The starting design was a nanobody (VHH) modelled against the probable tyrosine-protein phosphatase DG1060, with its CDR loops and part of its framework resting on the target's helices and loops.

Target sequence: MAHHIPPLNFGMVADDLYRSGQPNELNFPFLEKLQLKKIIFLAPDDPSQQFQNFVEDQDIELIHLGMDTHQNPWNPISEEIVISALKIILNPDNYPLHIMCNLGRHRTGTVVGCLRKLQRWNLTSIFEEYRRFAGSKVKLLNEQFIELFDTDLVTYNNAPQWLYLS

Starting nanobody: QVQLVESGGGLVQAGGSLRLSCAASGFTFKLYITHWYRQAPGKEREWVAAILSGSGETHYADSVKGRFTISRDNAKNTVYLQMNSLKPEDTAVYYCNVATFARGARLYDYWGQGTQVTVSS

Residues are numbered sequentially along each chain, not by an antibody scheme. The binder's Leu31, Ile33, Leu52, Phe101 and Ala105 covered a largely hydrophobic helical patch formed by target Leu140, Leu141, Gln144, Phe145 and Leu148. Binder His35, Tyr37, Trp47, His59 and Leu107 met the target loop from Asn72 to Pro76, and binder Glu57 formed a salt bridge with target Lys139. All structures and outcomes here were computed, with no experimental measurement behind them.

Each design was made from the best one so far, called the parent sequence, and compared with it.

## Design 1: Gly105

Glycine went in place of the binder's Ala105, a CDR3 residue nestled against target Phe145, Leu148 and Phe149. Once this edit was made, the predicted interaction was severely undermined. No reliable pose emerged. Losing the methyl group may have removed hydrophobic contact and made the loop more flexible.

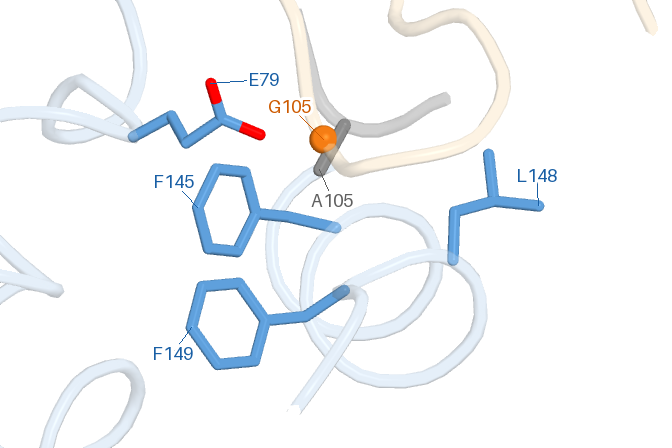
Glycine in place of Ala105 near target Phe145, Leu148 and Phe149, with the old side chain gray, the new residue orange and target residues blue. Each close-up shows one of several predicted models, with close polar atoms joined by dashes; the discussion ignores those that don't recur across predictions.

## Design 2: Met105

Methionine was tried in place of the same Ala105, facing target Phe145, Leu148 and Phe149. With methionine present, the binder's hold was predicted to loosen greatly. The nanobody could not be placed with confidence, perhaps because the site lacked room for a long side chain.

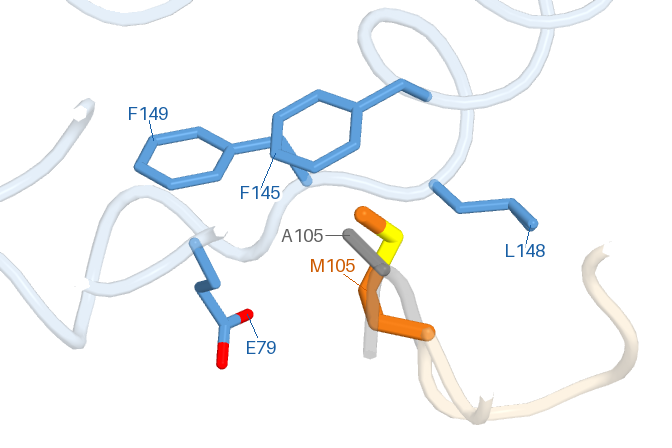
Methionine in place of Ala105, near target Phe145, Leu148 and Phe149.

## Design 3: Ile52 and Phe105

This design had isoleucine in place of CDR2's Leu52, which touched target Leu141, and phenylalanine in place of Ala105, beside target Phe145 and Phe149. In the predictions, it performed far worse than the parent sequence. Its pose was uncertain. Crowding at 105 would fit the methionine result, although the isoleucine could also have contributed.

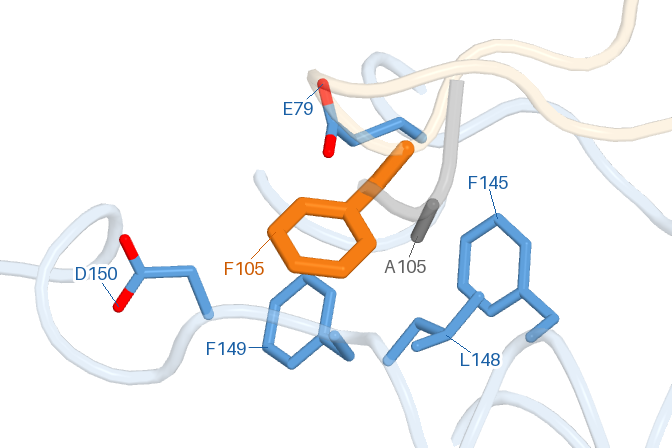
Phenylalanine in place of Ala105, near target Phe145, Leu148 and Phe149.

## Design 4: Leu101 and Gly105

Leucine went in place of CDR3's Phe101, together with glycine in place of Ala105. The Phe101 ring had lain against target Pro76, Leu141, Gln144, Phe145 and Leu148. Once both edits were made, the modelled interaction was weakened.

Leu101 kept the ring's partners except Leu148, Gly105 only grazed the target, and binder Leu52 lost target Leu141. The setback was smaller than with glycine alone, suggesting that Leu101 partly compensated.

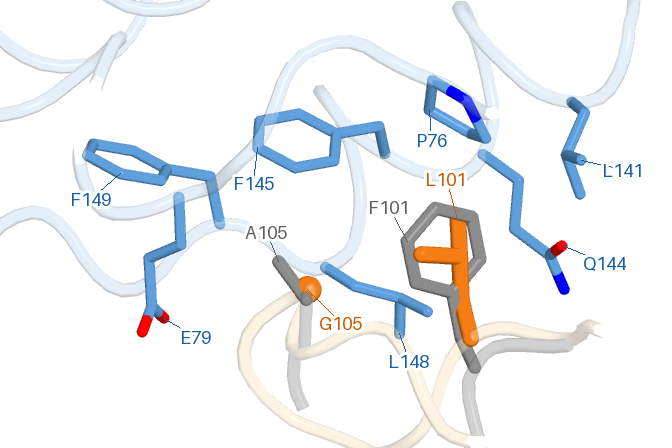
Leucine in place of Phe101 and glycine in place of Ala105, near target Pro76, Phe145 and Leu148.

## Design 5: Val105 and Tyr107

CDR3 received valine in place of Ala105 and tyrosine in place of Leu107, which rested on target Asn75 and Pro76. With these present, the hold was expected to loosen sharply. No dependable pose was found. Both edits added bulk, so either might have crowded the interface.

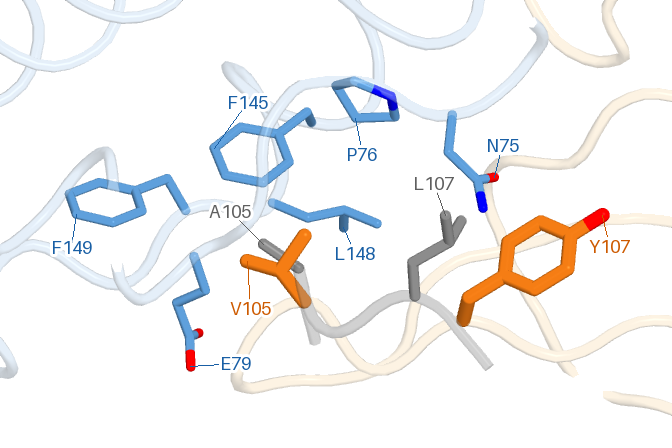
Valine in place of Ala105 and tyrosine in place of Leu107, near target Asn75, Pro76 and Phe145.

## Design 6: Thr54 and Leu101

Threonine went in place of CDR2's Gly54, which had no steady target contact, and leucine in place of Phe101 on the helical patch. This variant was predicted to perform better than the parent sequence, and it became the new parent.

Thr54 brushed target Leu140, while Leu101 sat against target Pro76, Leu141, Gln144 and Phe145. Binder Trp47 gained target Asn72, and binder Leu31 and Leu52 lost their packing against target Leu141. A smaller hydrophobic residue at 101 may have let the nanobody settle differently, though Thr54 could share the credit.

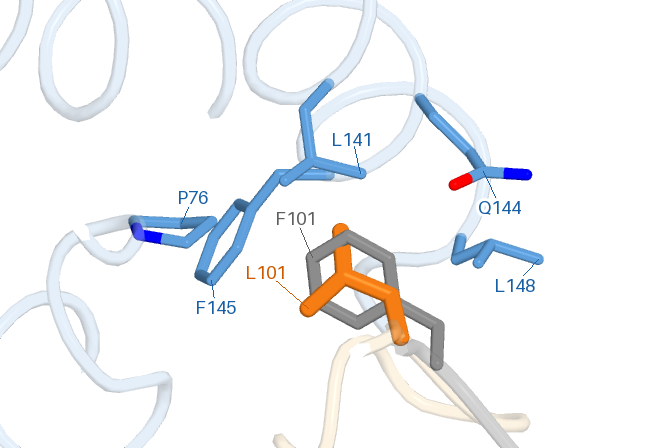
Leucine in place of Phe101, near target Pro76, Leu141, Gln144 and Phe145.

## Design 7: Thr32 and Met101

Threonine went in place of CDR1's Tyr32, which skimmed target Leu141, and methionine in place of the new Leu101, between target Pro76 and the helical patch. Once these edits were made, the computed interaction was badly undermined. The pose was unresolved. Methionine may have fitted less snugly, or the tyrosine may have supported CDR1.

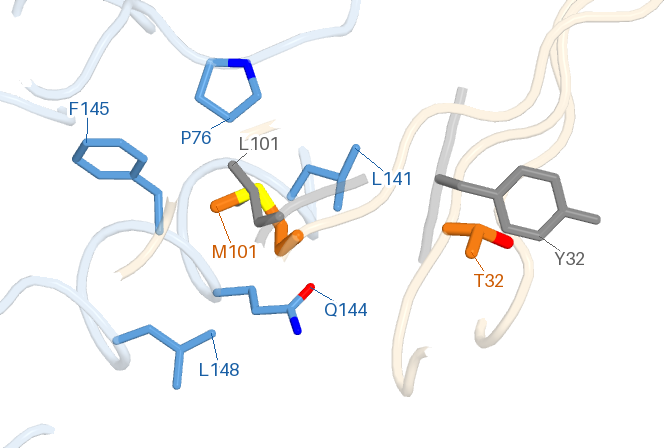
Methionine in place of Leu101 and threonine in place of Tyr32, near target Pro76, Leu141 and Phe145.

## Design 8: Ala33 and Asn102

Alanine went in place of CDR1's Ile33, which pressed on target Leu141, and asparagine in place of CDR3's Ala102, which lightly touched target Leu148. With both present, the predicted hold loosened greatly. No trustworthy pose remained. Trimming a hydrophobic contact and putting a polar group near a leucine were both plausible costs.

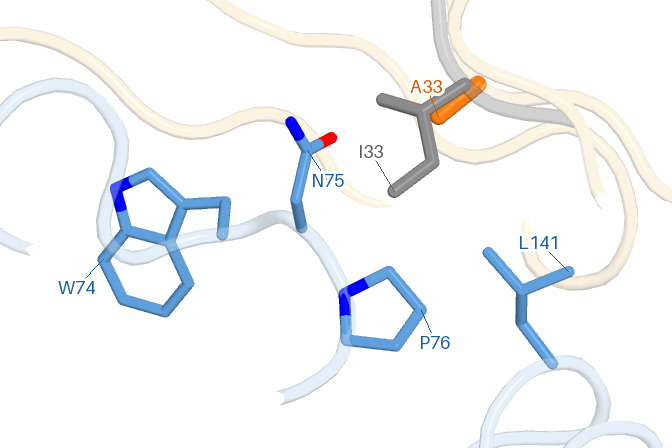
Alanine in place of Ile33, laid onto the parent's pose near target Trp74 and Leu141.

## Design 9: Val31

The sole edit was valine in place of CDR1's Leu31, which lay against target Leu140 and Gln144. The variant's predicted performance fell far below that of the parent sequence.

Val31 contacted target Leu140 and Leu141 but not Gln144. Binder Leu101 gained target Leu148, while binder Glu57 lost its salt bridge to target Lys139. Valine is shorter and branches nearer the backbone, which may have changed how the binder sat.

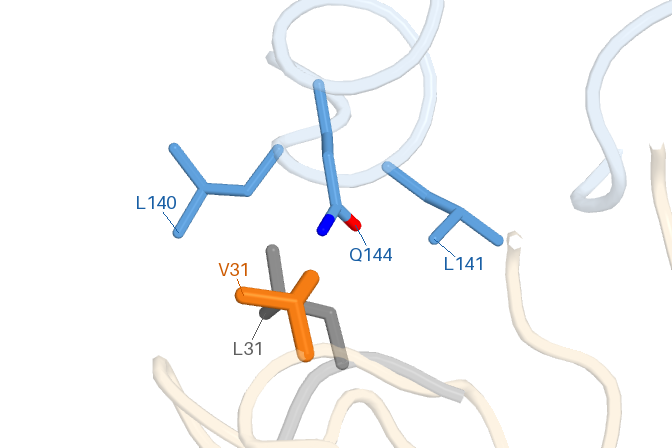
Valine in place of Leu31, near target Leu140, Leu141 and Gln144.

## Design 10: Ala100

Alanine went in place of CDR3's Thr100, which made no steady target contact. Once this edit was made, the predicted interaction weakened. Ala100 made no steady contact either, so the contacts did not explain the loss.

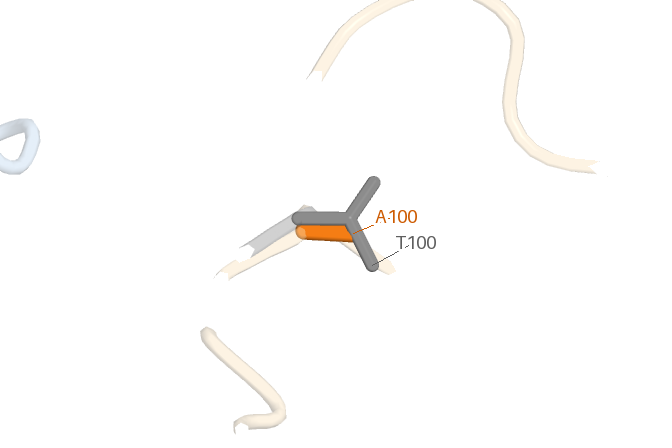
Alanine in place of Thr100, with no target residue close enough to draw.

## Design 11: Val31 and Ser106

Valine in place of Leu31, beside target Leu140 and Gln144, was paired with serine in place of CDR3's Arg106, which grazed target Glu79. With this pair present, the hold was predicted to loosen sharply.

Ser106 still grazed Glu79, and Val31 reached target Leu140, Leu141 and Gln144. Because Gln144 was retained this time, losing it seemed an incomplete explanation for the valine results.

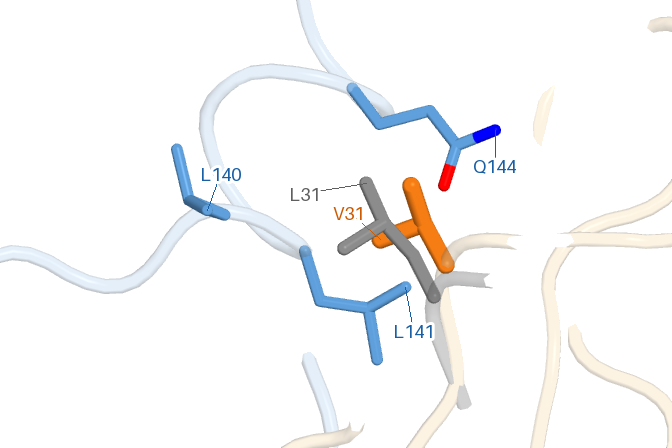
Valine in place of Leu31, beside target Leu140, Leu141 and Gln144.

## Design 12: Glu104 and Phe107

In CDR3, glutamate went in place of Gly104, whose backbone hydrogen-bonded to that of target Leu148, and phenylalanine in place of Leu107, then touching target Asn75. The variant was computed to perform far worse than the parent sequence. It had no convincing pose. A charged side chain at 104 may have disturbed the close backbone approach, or the ring at 107 may have been too bulky.

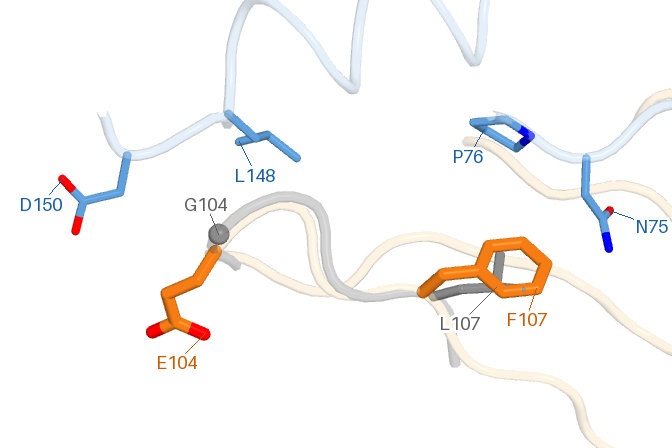
Phenylalanine in place of Leu107 and glutamate in place of Gly104, near target Asn75, Pro76, Leu148 and Asp150.

## Design 13: Leu33 and Gly102

Leucine went in place of Ile33, on target Leu141, and glycine in place of Ala102, at the edge of target Leu148. Once these edits were made, the predicted interaction was strengthened, and both were carried forward.

Leu33 reached target Trp74 as well as Leu141, binder Leu31 regained Leu141, and Gly102 still brushed Leu148. Leucine's shape may have bridged the target's loop and helix better, though neither edit was tried alone.

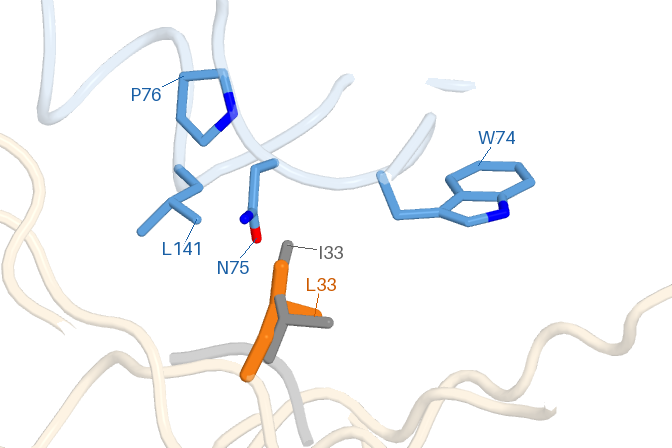
Leucine in place of Ile33, near target Trp74 and Leu141.

## Design 14: Val31 and Leu108

Valine went in place of Leu31, now against target Leu140, Leu141 and Gln144, and leucine in place of CDR3's Tyr108, which had no steady target contact. With both present, the modelled hold loosened greatly. No pose could be assigned confidently. The result matched the earlier Val31 designs, although Tyr108 may also have supported its loop.

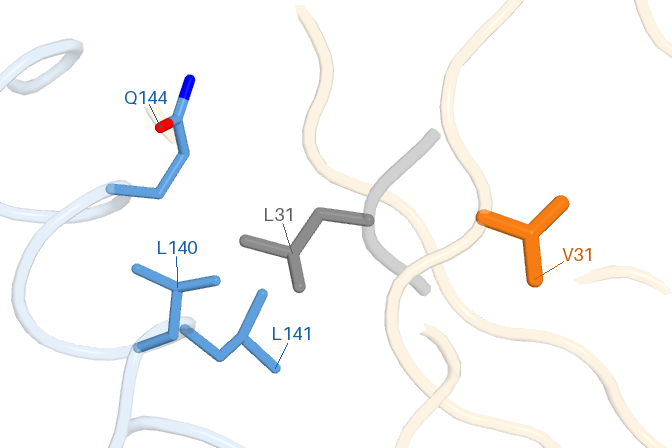
Valine in place of Leu31, with target Leu140, Leu141 and Gln144.

## Design 15: Asp56 and Ala100

Aspartate went in place of CDR2's Gly56 and alanine in place of Thr100, neither of which had steadily touched the target. The variant was predicted to perform on par with the parent sequence, which was kept.

Neither new residue made steady contact, but binder Leu52 gained target Leu140. Since Ala100 alone had been unfavorable in an earlier parent, Asp56 may have offset it.

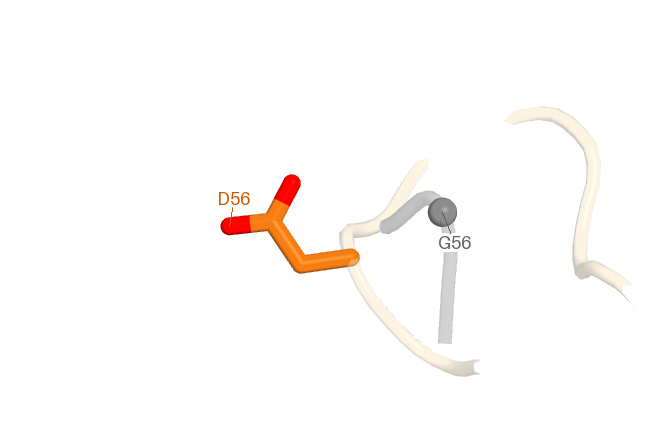
Aspartate in place of Gly56, with no target residue close enough to draw.

## Design 16: Ile58

Isoleucine went in place of CDR2's Thr58, another residue without steady target contact. Once this edit was made, the predicted interaction was strengthened, and the edit was kept. Ile58 made no steady contact itself, but binder Leu52 came to rest on target Leu140. An indirect effect on CDR2 was possible, though the same contact had appeared in Design 15 without a gain.

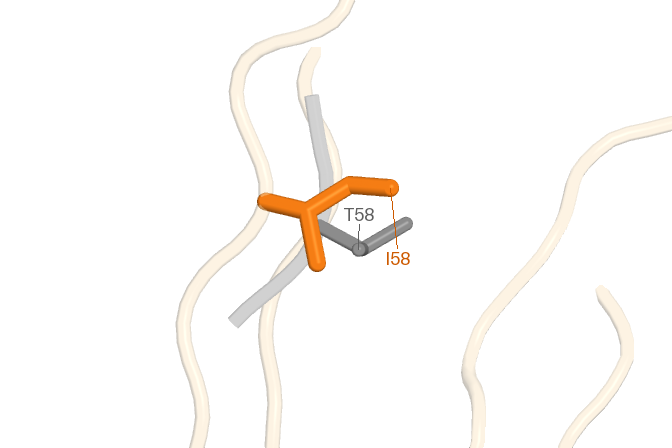
Isoleucine in place of Thr58, with no target residue close enough to draw.

## What the predictions favored

Design 16 was the best overall, carrying Leu33, Thr54, Ile58, Leu101 and Gly102. It was predicted to be far better than the start, and its interface was modelled with confidence.

Final sequence: QVQLVESGGGLVQAGGSLRLSCAASGFTFKLYLTHWYRQAPGKEREWVAAILSTSGEIHYADSVKGRFTISRDNAKNTVYLQMNSLKPEDTAVYYCNVATLGRGARLYDYWGQGTQVTVSS

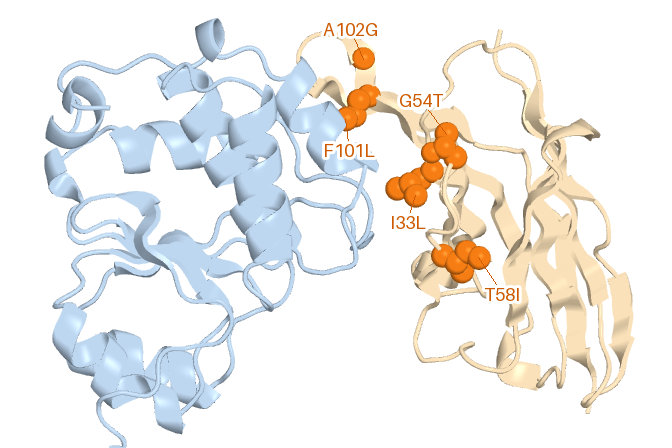
The whole final complex, with the target pale blue, the binder pale orange and side chains that differ from the start as orange spheres.

The predictions favored medium-sized hydrophobic side chains on the target's helical patch, with leucine at binder positions 31, 33 and 101. Beside target Phe145, Leu148 and Phe149 they favored alanine at 105, since every design with something smaller or larger there fared worse.

On the target's loop, binder His35 hydrogen-bonded to Asn72 and Asn75, and binder Tyr37 to Asn72, while the rings of binder Trp47 and His59 lay against Trp74. These binder positions were never varied. Binder Leu107 and Arg106 rested on target Asn75 and Glu79, respectively, and the starting salt bridge was no longer among the final contacts.

The predictions argued most clearly against valine at 31 and against resizing Ala105. Aromatic rings at 107, glutamate at 104, methionine at 101 and alanine at 33 also looked unfavorable, though each was tried only alongside another edit.